Researcher: The site on this YCII-related domain-containing protein mixes greasy methionines, leucines and prolines with glycines and a few polar side chains. How does a small helical binder cover such a surface without crowding it or burying polar groups unpaired?

The target sequence is: MRVMVMVKATPSSEAGAMPDGQLLADMGRYNEELVKAGVMLAGEGLHPSSRGVRVRFSGSTRTVTDGPFTETHELVAGFWLWQVRSMEEAIEWVRRCPNPMPEDSEIEIRPVFEAEDFGPEFTPELREQEERLRQTLASRG

The starting binder, a 63-residue minibinder, is: PSYGEYLFTMARIASRPWSEPDGRELRRLWEEVIEALSAGDRDRAERVFEELLAALERAERRQ

Folding the sequences together gives this model.
């Protein structure tokens, strides 16, 4: 199963703080372990929400709002995409993660929708087409 | 560079089998960023991190 693993923002990450050297070293070793285990499919850091934009959809209206945004614990500072056997495995990997922030923080784990989550209308032919498209996009890098 | 970029750059470095020269250069620059941060040298940490990102882009283009 695939999971999206979101490092939630904190006041430090939203303010553009730099991590200390030990925190960065610990996170580096953790990320190396994820890759060596074949768990990591992707991992990216994000800019603070002050660099972000929201587009609100309301009927025919599209409203653009520049960051920063409120509710810091709902914002994302970075994310991974993981290939794991179960949610329990994902939780165990997250338990081993050093705290990525200089303060109390959270990591949110959300399962990615898979082909088997669809009804029987999602035929083997459509699944094969989806897989070919994913392979094509991955090879283009 | 953002807090998230610092946290996730080793993921990018570790995720590919670089050539030996590229792999050595990327890890050397990574270690220099850590050293600069540990010394409190913010300006050097930023400069070296930008150099690391540029080296990573060059290594990616070679693949």
């Amino acid at each position: 199963m695939r999971v999206m693993v979101m490092v939630k923002a904190t006041p430090s990450s939203e303010a553009g703080a730099m991590p200390d050297g030990q925190l960065l070293a610990d996170m580096g070793r953790y990320n190396e372990e994820l890759v060596k285990a074949g768990v990591m499919l992707a991992g990216e850091g994000l800019h603070p929400s002050s660099r972000g934009v929201r587009v609100r959809f309301s009927g025919s209206t599209r409203t653009v709002t520049d960051g920063p945004f409120t509710e810091t614990h709902e914002l994302v500072a970075g994310f991974w995409l993981w290939q794991v056997r179960s949610m329990e495995e994902a939780i165990e990997w997250v338990r081993r993660c050093p705290n990525p922030m200089p303060e109390d923080s959270e990591i949110e784990i959300r399962p990615v929708f898979e082909a088997e989550d669809f009804g029987p209308e999602f035929t083997p032919e459509l699944r094969e087409q989806e897989e070919r498209l994913r392979q094509t996009l991955a090879s283009r890098g | 560079p953002s807090y998230g970029e610092y946290l996730f750059t080793m993921a990018r470095i570790a995720s590919r089998p670089w050539s030996e020269p590229d792999g050595r250069e990327l890890r050397r620059l990574w270690e220099e960023v850590i050293e600069a941060l540990s010394a409190g040298d913010r300006d050097r940490a930023e400069r070296v991190f930008e150099e690391l990102l540029a080296a990573l882009e060059r290594a990616e283009r070679r693949q």

Modeller: We can follow replacements in the binder, comparing each round with the running best. The structures and every gain or loss in binding are computed, with no measurement to confirm them.

Researcher: Round one makes Ser2Tyr, Gly4Tyr and Ala14Phe. Near the binder's N-terminus, Ser2 hydrogen-bonds to the target's Leu46 backbone and touches His47. In helix 1, Gly4 grazes target Gly45, Leu46 and Ala77, and Ala14 meets target Glu32 and Val35. Does the variant hold on as well as before?

Modeller: No, it is predicted to hold far less well, and has no reliable placement. Three rings replacing small residues may overcrowd the interface, but none can be blamed individually.

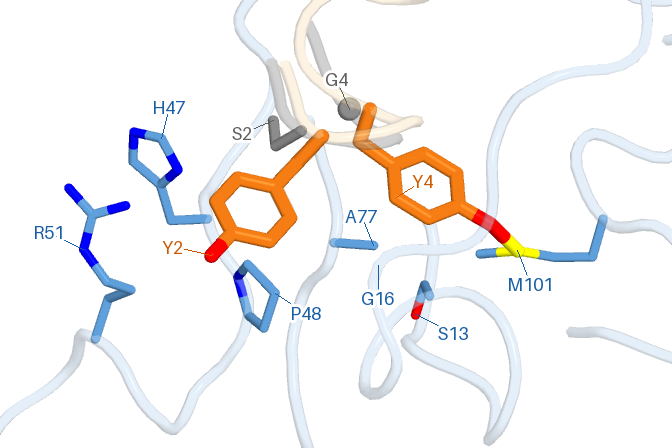
Gly4Tyr and Ser2Tyr near target His47, Pro48 and Ala77, with old side chains gray, new ones orange and target residues blue. Each close-up shows one of several predicted models, with close polar atoms joined by dashes; some don't hold up in repeat predictions, and the text doesn't count them.

Researcher: Next come Tyr3Val, Phe8Tyr and Arg27Tyr. Tyr3 lies among target Ser13, Ala17, Met18, Pro19, Met101 and Pro102, hydrogen-bonding to the Pro100 backbone. Phe8 rests on the target's sheet, and Arg27, in helix 2, forms a salt bridge with target Glu32. Is the target bound less tightly?

Modeller: Yes, far less tightly in the prediction, with no dependable arrangement. Valine cannot supply tyrosine's ring or hydroxyl, though the other replacements could matter too.

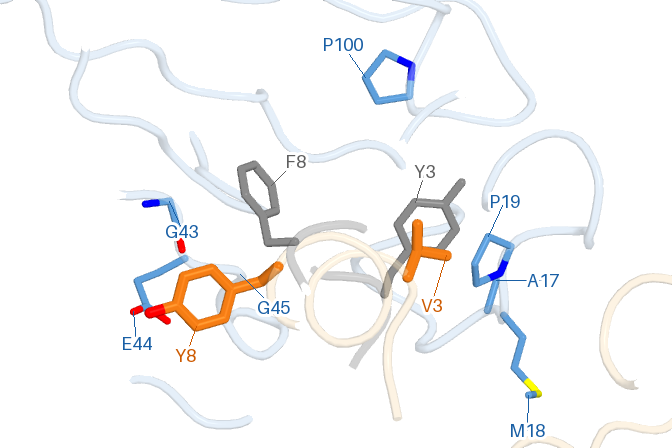
Tyr3Val and Phe8Tyr laid onto the earlier design's pose, near target Met18, Pro19 and Gly43 to Gly45.

Researcher: Take Phe8Tyr alone. The phenylalanine, in helix 1, contacts target Val7, Gly43, Glu44, Gly45, Gly78, Phe79 and Trp80. Does the replacement hurt binding?

Modeller: Yes, it hurts predicted binding badly, and the complex is uncertain. The target's glycines probably let the ring sit close against the strands, leaving no room or partner for an added hydroxyl.

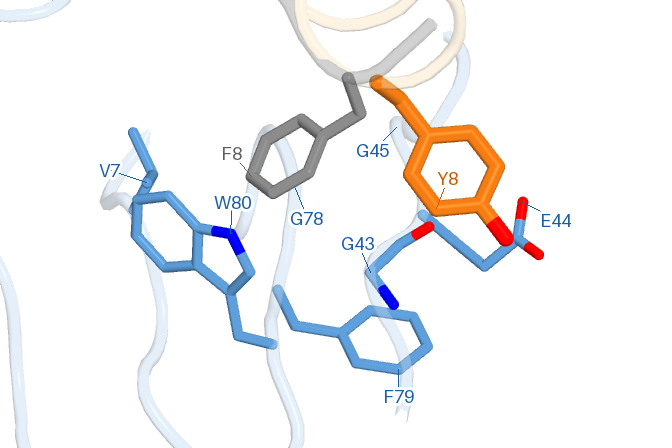
Phe8Tyr laid onto the earlier design's pose, with target Val7, Gly43, Gly45, Phe79 and Trp80.

Researcher: Trp30, in helix 2, leans on target Leu24. Is binding preserved, improved or reduced by Trp30Arg?

Modeller: Greatly reduced, by prediction. Arginine gains a salt bridge with target Glu32 but gives up Leu24. Binder Met10, Ala11 and Ala14 also lose target Glu32, Asn31 and Val35, respectively. An exposed ion pair seems a poor trade for the ring's nonpolar surface.

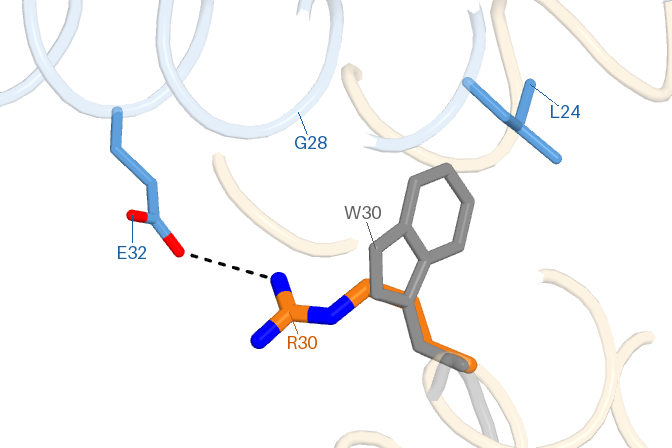
Trp30Arg with target Leu24, Gly28 and Glu32.

Researcher: Now Ser2Glu, Phe8Pro and Val33Ala. Ser2 bonds to the target's backbone, Phe8 covers its sheet, and Val33, in helix 2, just brushes its Leu24. Could these boost binding?

Modeller: No, they are expected to reduce it sharply, and no convincing complex emerges. Proline removes the ring and disrupts helical hydrogen bonding, making it a plausible but unproven culprit.

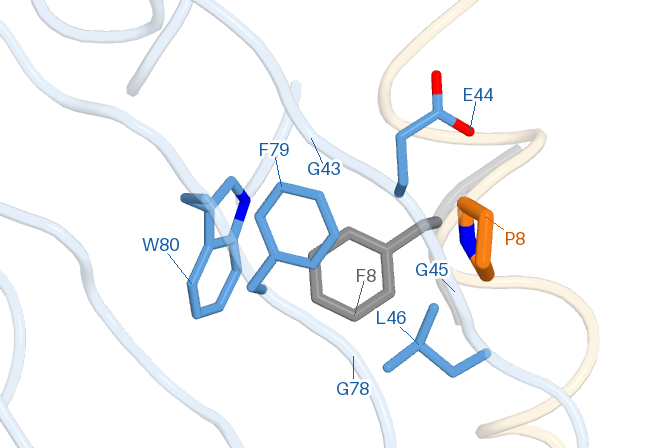
Phe8Pro laid onto the earlier design's pose, with target Gly43 to Leu46, Phe79 and Trp80.

Researcher: Trp30Met puts a flexible nonpolar chain where the ring meets target Leu24. Does this variant hold on as well?

Modeller: No, the modelled hold is weaker. Methionine finds no lasting target contact, and the same three helix 1 contacts vanish as with arginine. Both results suggest that tryptophan's broad, rigid shape helps seat the binder.

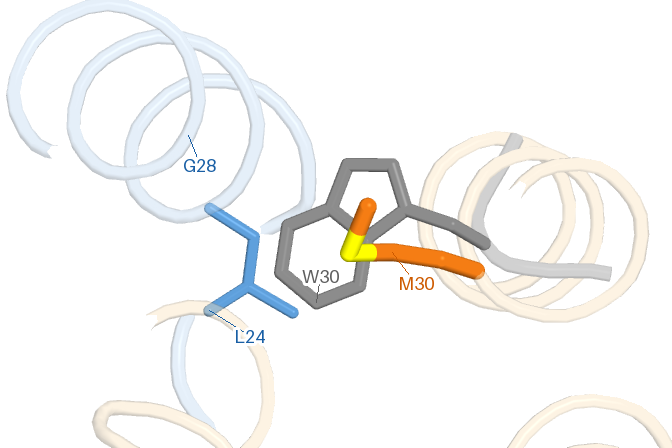
Trp30Met with target Leu24 and Gly28.

Researcher: Consider Tyr3Ile, Ser15Asp and Leu37Val. Tyr3 sits among the target's Pro19, Pro100 and Met101. Ser15, in helix 1, skims target Val35, and Leu37, in helix 2, touches target Met18 and Gly21. Is the target bound less tightly?

Modeller: Yes, much less tightly, as computed. Isoleucine keeps most neighbours but loses target Met18 and the Pro100 hydrogen bond. Aspartate still only skims Val35, while valine adds target Asp20 and Leu24. The three helix 1 contacts disappear again. Losing tyrosine may matter, but its effect is not isolated.

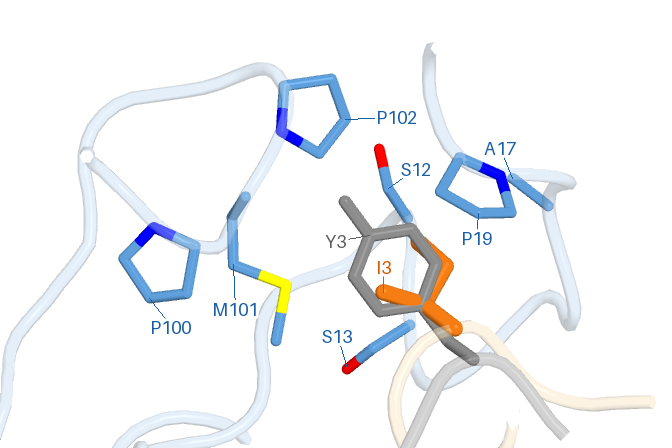
Tyr3Ile with target Ser13, Ala17, Pro19 and Pro100 to Pro102.

Researcher: Met10, in helix 1, lies across target Gly28 and Glu32. Does Met10Leu hurt binding?

Modeller: Yes, the prediction is plainly worse. Leucine contacts target Leu24 instead. Binder Glu5 gains target His47, but Ala11 and Ala14 lose target Asn31 and Val35. A shorter, branched chain may be unable to follow methionine's path along the target helix.

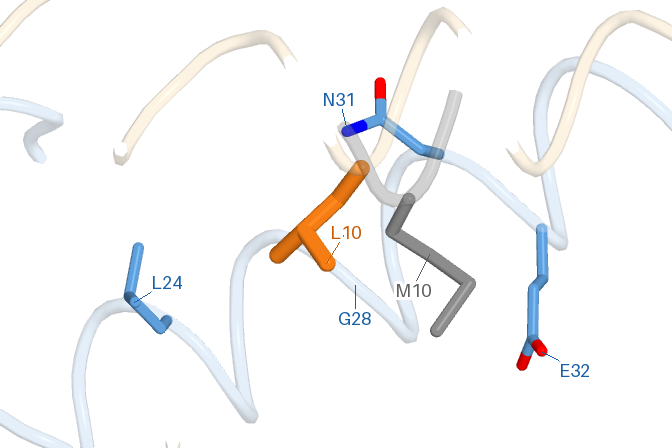
Met10Leu with target Leu24, Gly28, Asn31 and Glu32.

Researcher: Ala45, in helix 3, hardly reaches target Met18. Is binding preserved, improved or reduced by Ala45Lys?

Modeller: Predicted binding is severely reduced, with no settled placement. So faint a contact does not explain that. A long, charged chain might disturb the packing around the target's methionine.

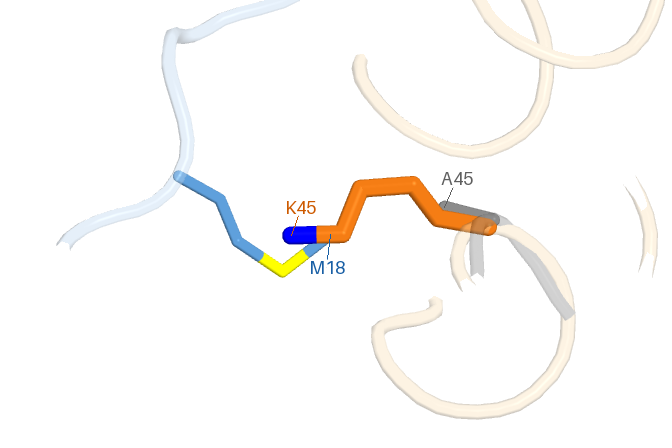
Ala45Lys laid onto the earlier design's pose, beside target Met18.

Researcher: Could Ser2Lys boost binding? The serine touches target His47 and bonds to the Leu46 backbone.

Modeller: No, it likely reduces binding in the model. Lysine loses both interactions and merely grazes target Gly16. A short polar side chain apparently suits that backbone better.

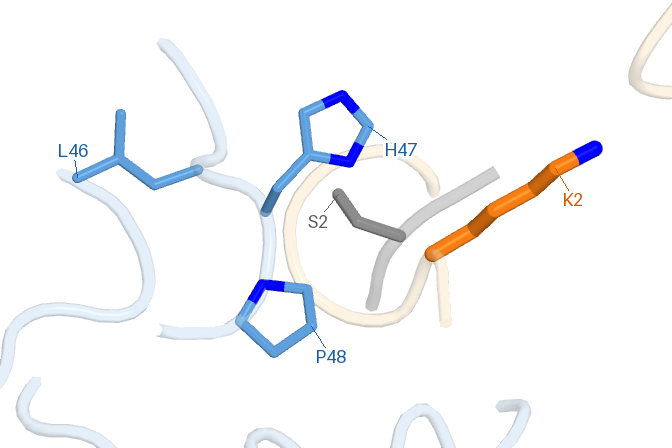
Ser2Lys with target Leu46, His47 and Pro48.

Researcher: Ser15 makes only glancing contact with target Val35. Does the Ser15Leu variant hold on as well as before?

Modeller: Yes, and even better, according to the prediction. Leucine reaches target Met40 and Leu41, probably covering nonpolar surface that neither serine nor aspartate reaches. This becomes the running best, so Leu15 is carried forward.

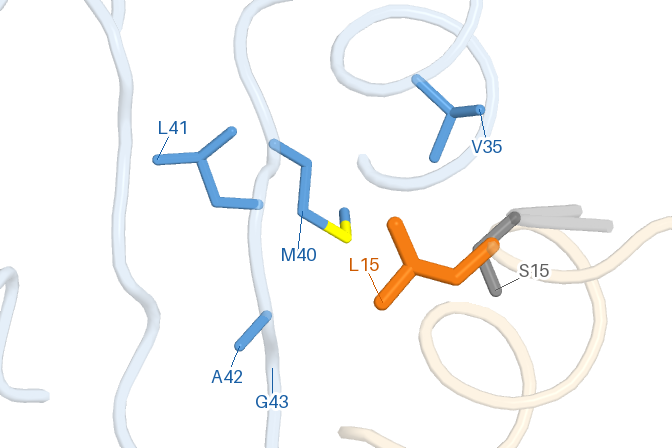
Ser15Leu with target Val35, Met40 and Leu41.

Researcher: Next are Leu7Glu, Arg12Leu and Ala45Thr. Leu7, in helix 1, contacts target Met27 and Pro100, with a backbone hydrogen bond to Asn31. Arg12 brushes target Gly43 and Glu44, and Ala45 brushes target Met18. Is the target bound less tightly?

Modeller: Yes, far less tightly by computation, and the binder's position is uncertain. Burying glutamate between methionine and proline would be costly, although the other replacements may share the blame.

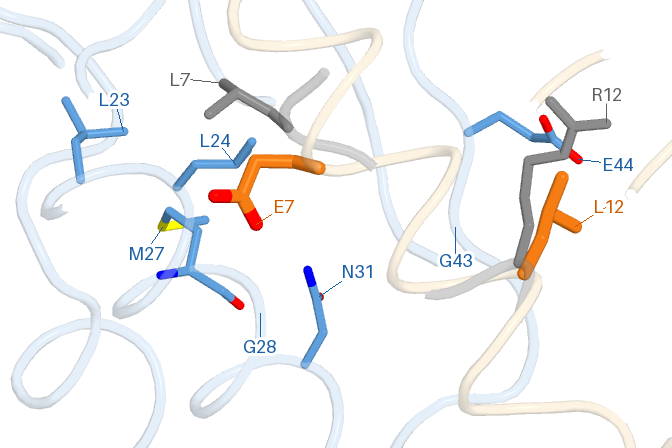
Leu7Glu and Arg12Leu laid onto the earlier design's pose, near target Met27, Asn31, Gly43 and Glu44.

Researcher: Met10Gln puts an amide on the chain that crosses target Gly28 and Glu32. Does it hurt binding?

Modeller: No, predicted binding is essentially unchanged. Glutamine keeps target Gly28 and hydrogen-bonds to Asn31 and Glu32. Binder Leu7 and Ala11 lose their links to Asn31, while Ala14 trades target Val35 for it. The gains may offset the losses, and the contrast with leucine suggests that reach matters more than greasiness here. The running best keeps Met10.

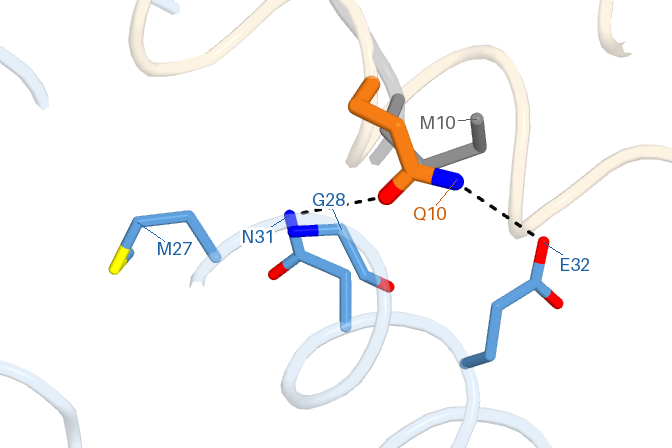
Met10Gln with target Gly28, Asn31 and Glu32.

Researcher: Now Tyr6Phe, Arg27Tyr and Glu31Asp. Tyr6, in helix 1, contacts target Met18, Pro19 and Leu24. Arg27 pairs with target Glu32, and Glu31, in helix 2, has no persistent target partner. Is binding preserved, improved or reduced?

Modeller: Improved, in the prediction. Phenylalanine keeps the same neighbours, Tyr27 hydrogen-bonds to target Glu32, and Asp31 stays unengaged. Dropping a hydroxyl may suit the nonpolar patch, but the credit cannot be divided. All three join Leu15 in the running best.

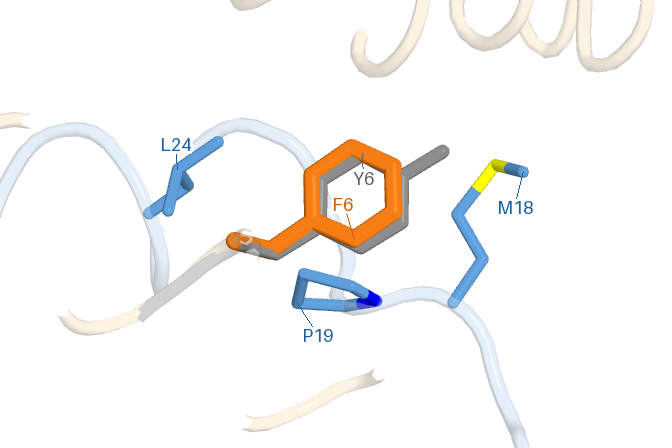
Tyr6Phe with target Met18, Pro19 and Leu24.

Researcher: Could Gly4Tyr alone boost binding? The glycine lightly touches target Gly45, Leu46 and Ala77.

Modeller: No, a steep drop is expected, with no trustworthy complex. Those light contacts probably mark a close approach to the sheet, with no space for a ring.

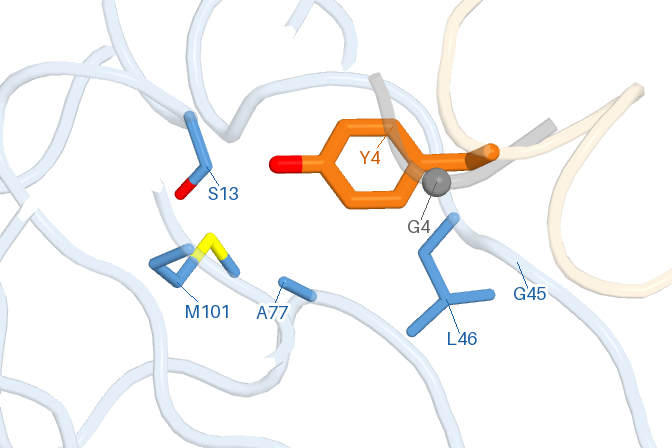
Gly4Tyr with target Gly45, Leu46, Ala77 and Met101.

Researcher: Take Phe6Met, Leu7Ile and Ala11Asp, all in helix 1. Phe6 covers target Met18, Pro19 and Leu24, Leu7 meets target Met27, Pro100 and Asn31, and Ala11 sits against target Asn31 and Met40. Does the variant hold on as well?

Modeller: No, its predicted hold is far weaker. Methionine loses target Leu24, and isoleucine exchanges target Pro100 and Asn31 for Pro19 and Leu23. Aspartate hydrogen-bonds to target Asn31 and Trp80, but those bonds may not repay burying a charge and loosening the packing. No single cause is established.

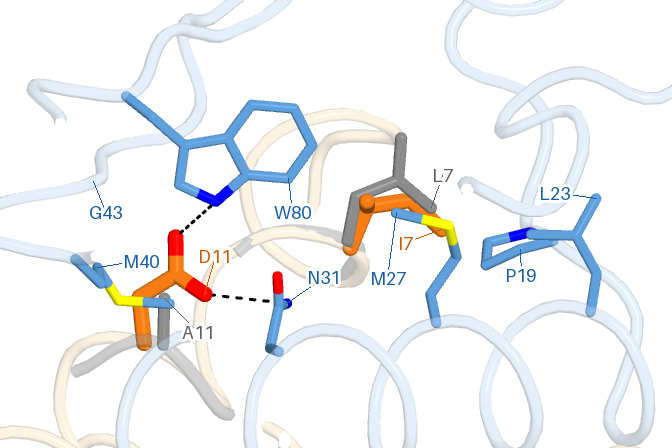
Leu7Ile and Ala11Asp with target Pro19, Leu23, Met27, Asn31, Met40 and Trp80.

Researcher: What about Phe6Leu, Phe8Ile and Glu46Arg? Phe6 lies by target Pro19 and Leu24, Phe8 on the target's sheet, and Glu46, in helix 3, against target Met18. Is the target bound less tightly?

Modeller: Yes, much less tightly as modelled, and no clear binding arrangement appears. Branched chains may poorly imitate two flat rings, though the charge reversal could contribute too.

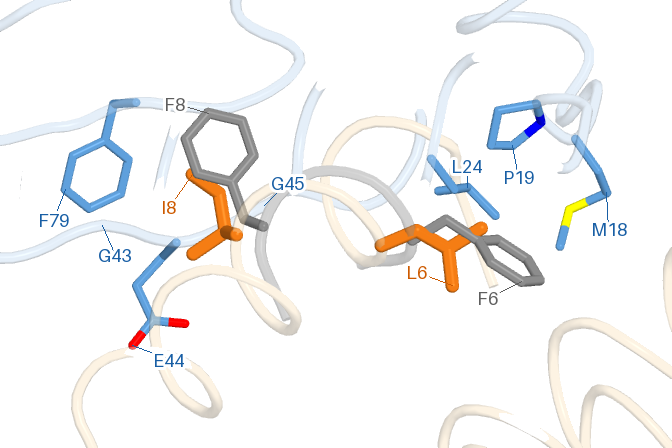
Phe8Ile and Phe6Leu with target Met18, Pro19, Leu24, Gly43 to Gly45 and Phe79.

Researcher: Then Glu5Met, Trp30Arg and Leu37Ala. Glu5, in helix 1, grazes target Gly45 and His47, Trp30 meets target Leu24, and Leu37 touches target Met18, Gly21 and Leu24. Do these hurt binding?

Modeller: Yes, they hurt predicted binding greatly. Methionine settles against target His47 and arginine pairs with target Glu32, while alanine retains only target Met18. Binder positions 6, 30 and 37 all let go of Leu24, and Leu7 shifts away from target Met27. Uncovering that patch is a likely cost, and Trp30Arg was already damaging alone.

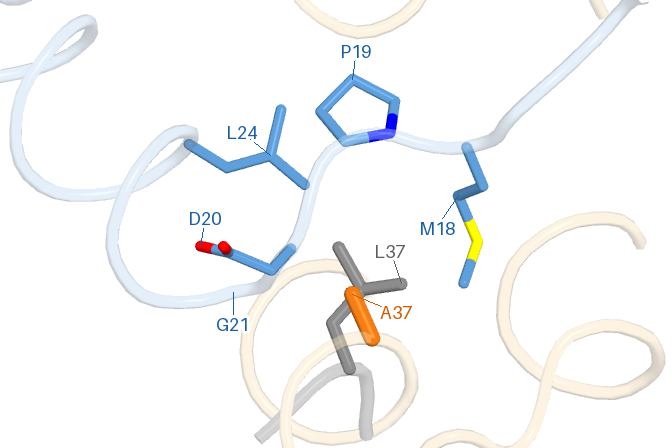
Leu37Ala with target Met18, Gly21 and Leu24.

Researcher: Which design comes out best overall?

Modeller: The one carrying Tyr6Phe, Ser15Leu, Arg27Tyr and Glu31Asp. It is predicted to bind far better than the start, with a confidently modelled interface.

Its sequence is: PSYGEFLFTMARIALRPWSEPDGRELYRLWDEVIEALSAGDRDRAERVFEELLAALERAERRQ

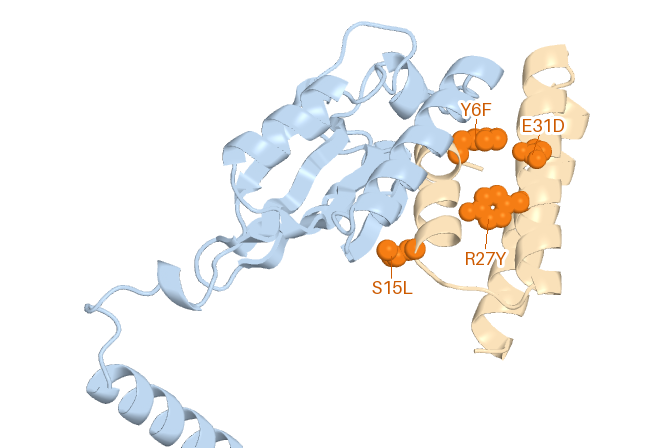
The whole final complex, with the target pale blue, the binder pale orange and side chains that differ from the start as orange spheres.

Researcher: What does this target want from a binder?

Modeller: The predictions favor an interface carried by helix 1, with phenylalanine at position 8 on the target's glycine-rich strands, glycine at 4 and serine at 2. Position 10 suits a long, unbranched methionine or glutamine, and 15 suits leucine reaching target Met40 and Leu41. Tryptophan is favored at 30, against target Leu24, and alanine over lysine at 45.

Other preferences are less certain because those replacements came in groups: Tyr3 with its bond to the target's backbone, Phe6, Leu7 and Leu37 on nonpolar surface, a small Ala11, and Tyr27 bonding to target Glu32.

The predictions disfavor bulk where the binder lies close to the sheet, a hydroxyl on the ring at position 8, and giving up nonpolar packing for a new salt bridge.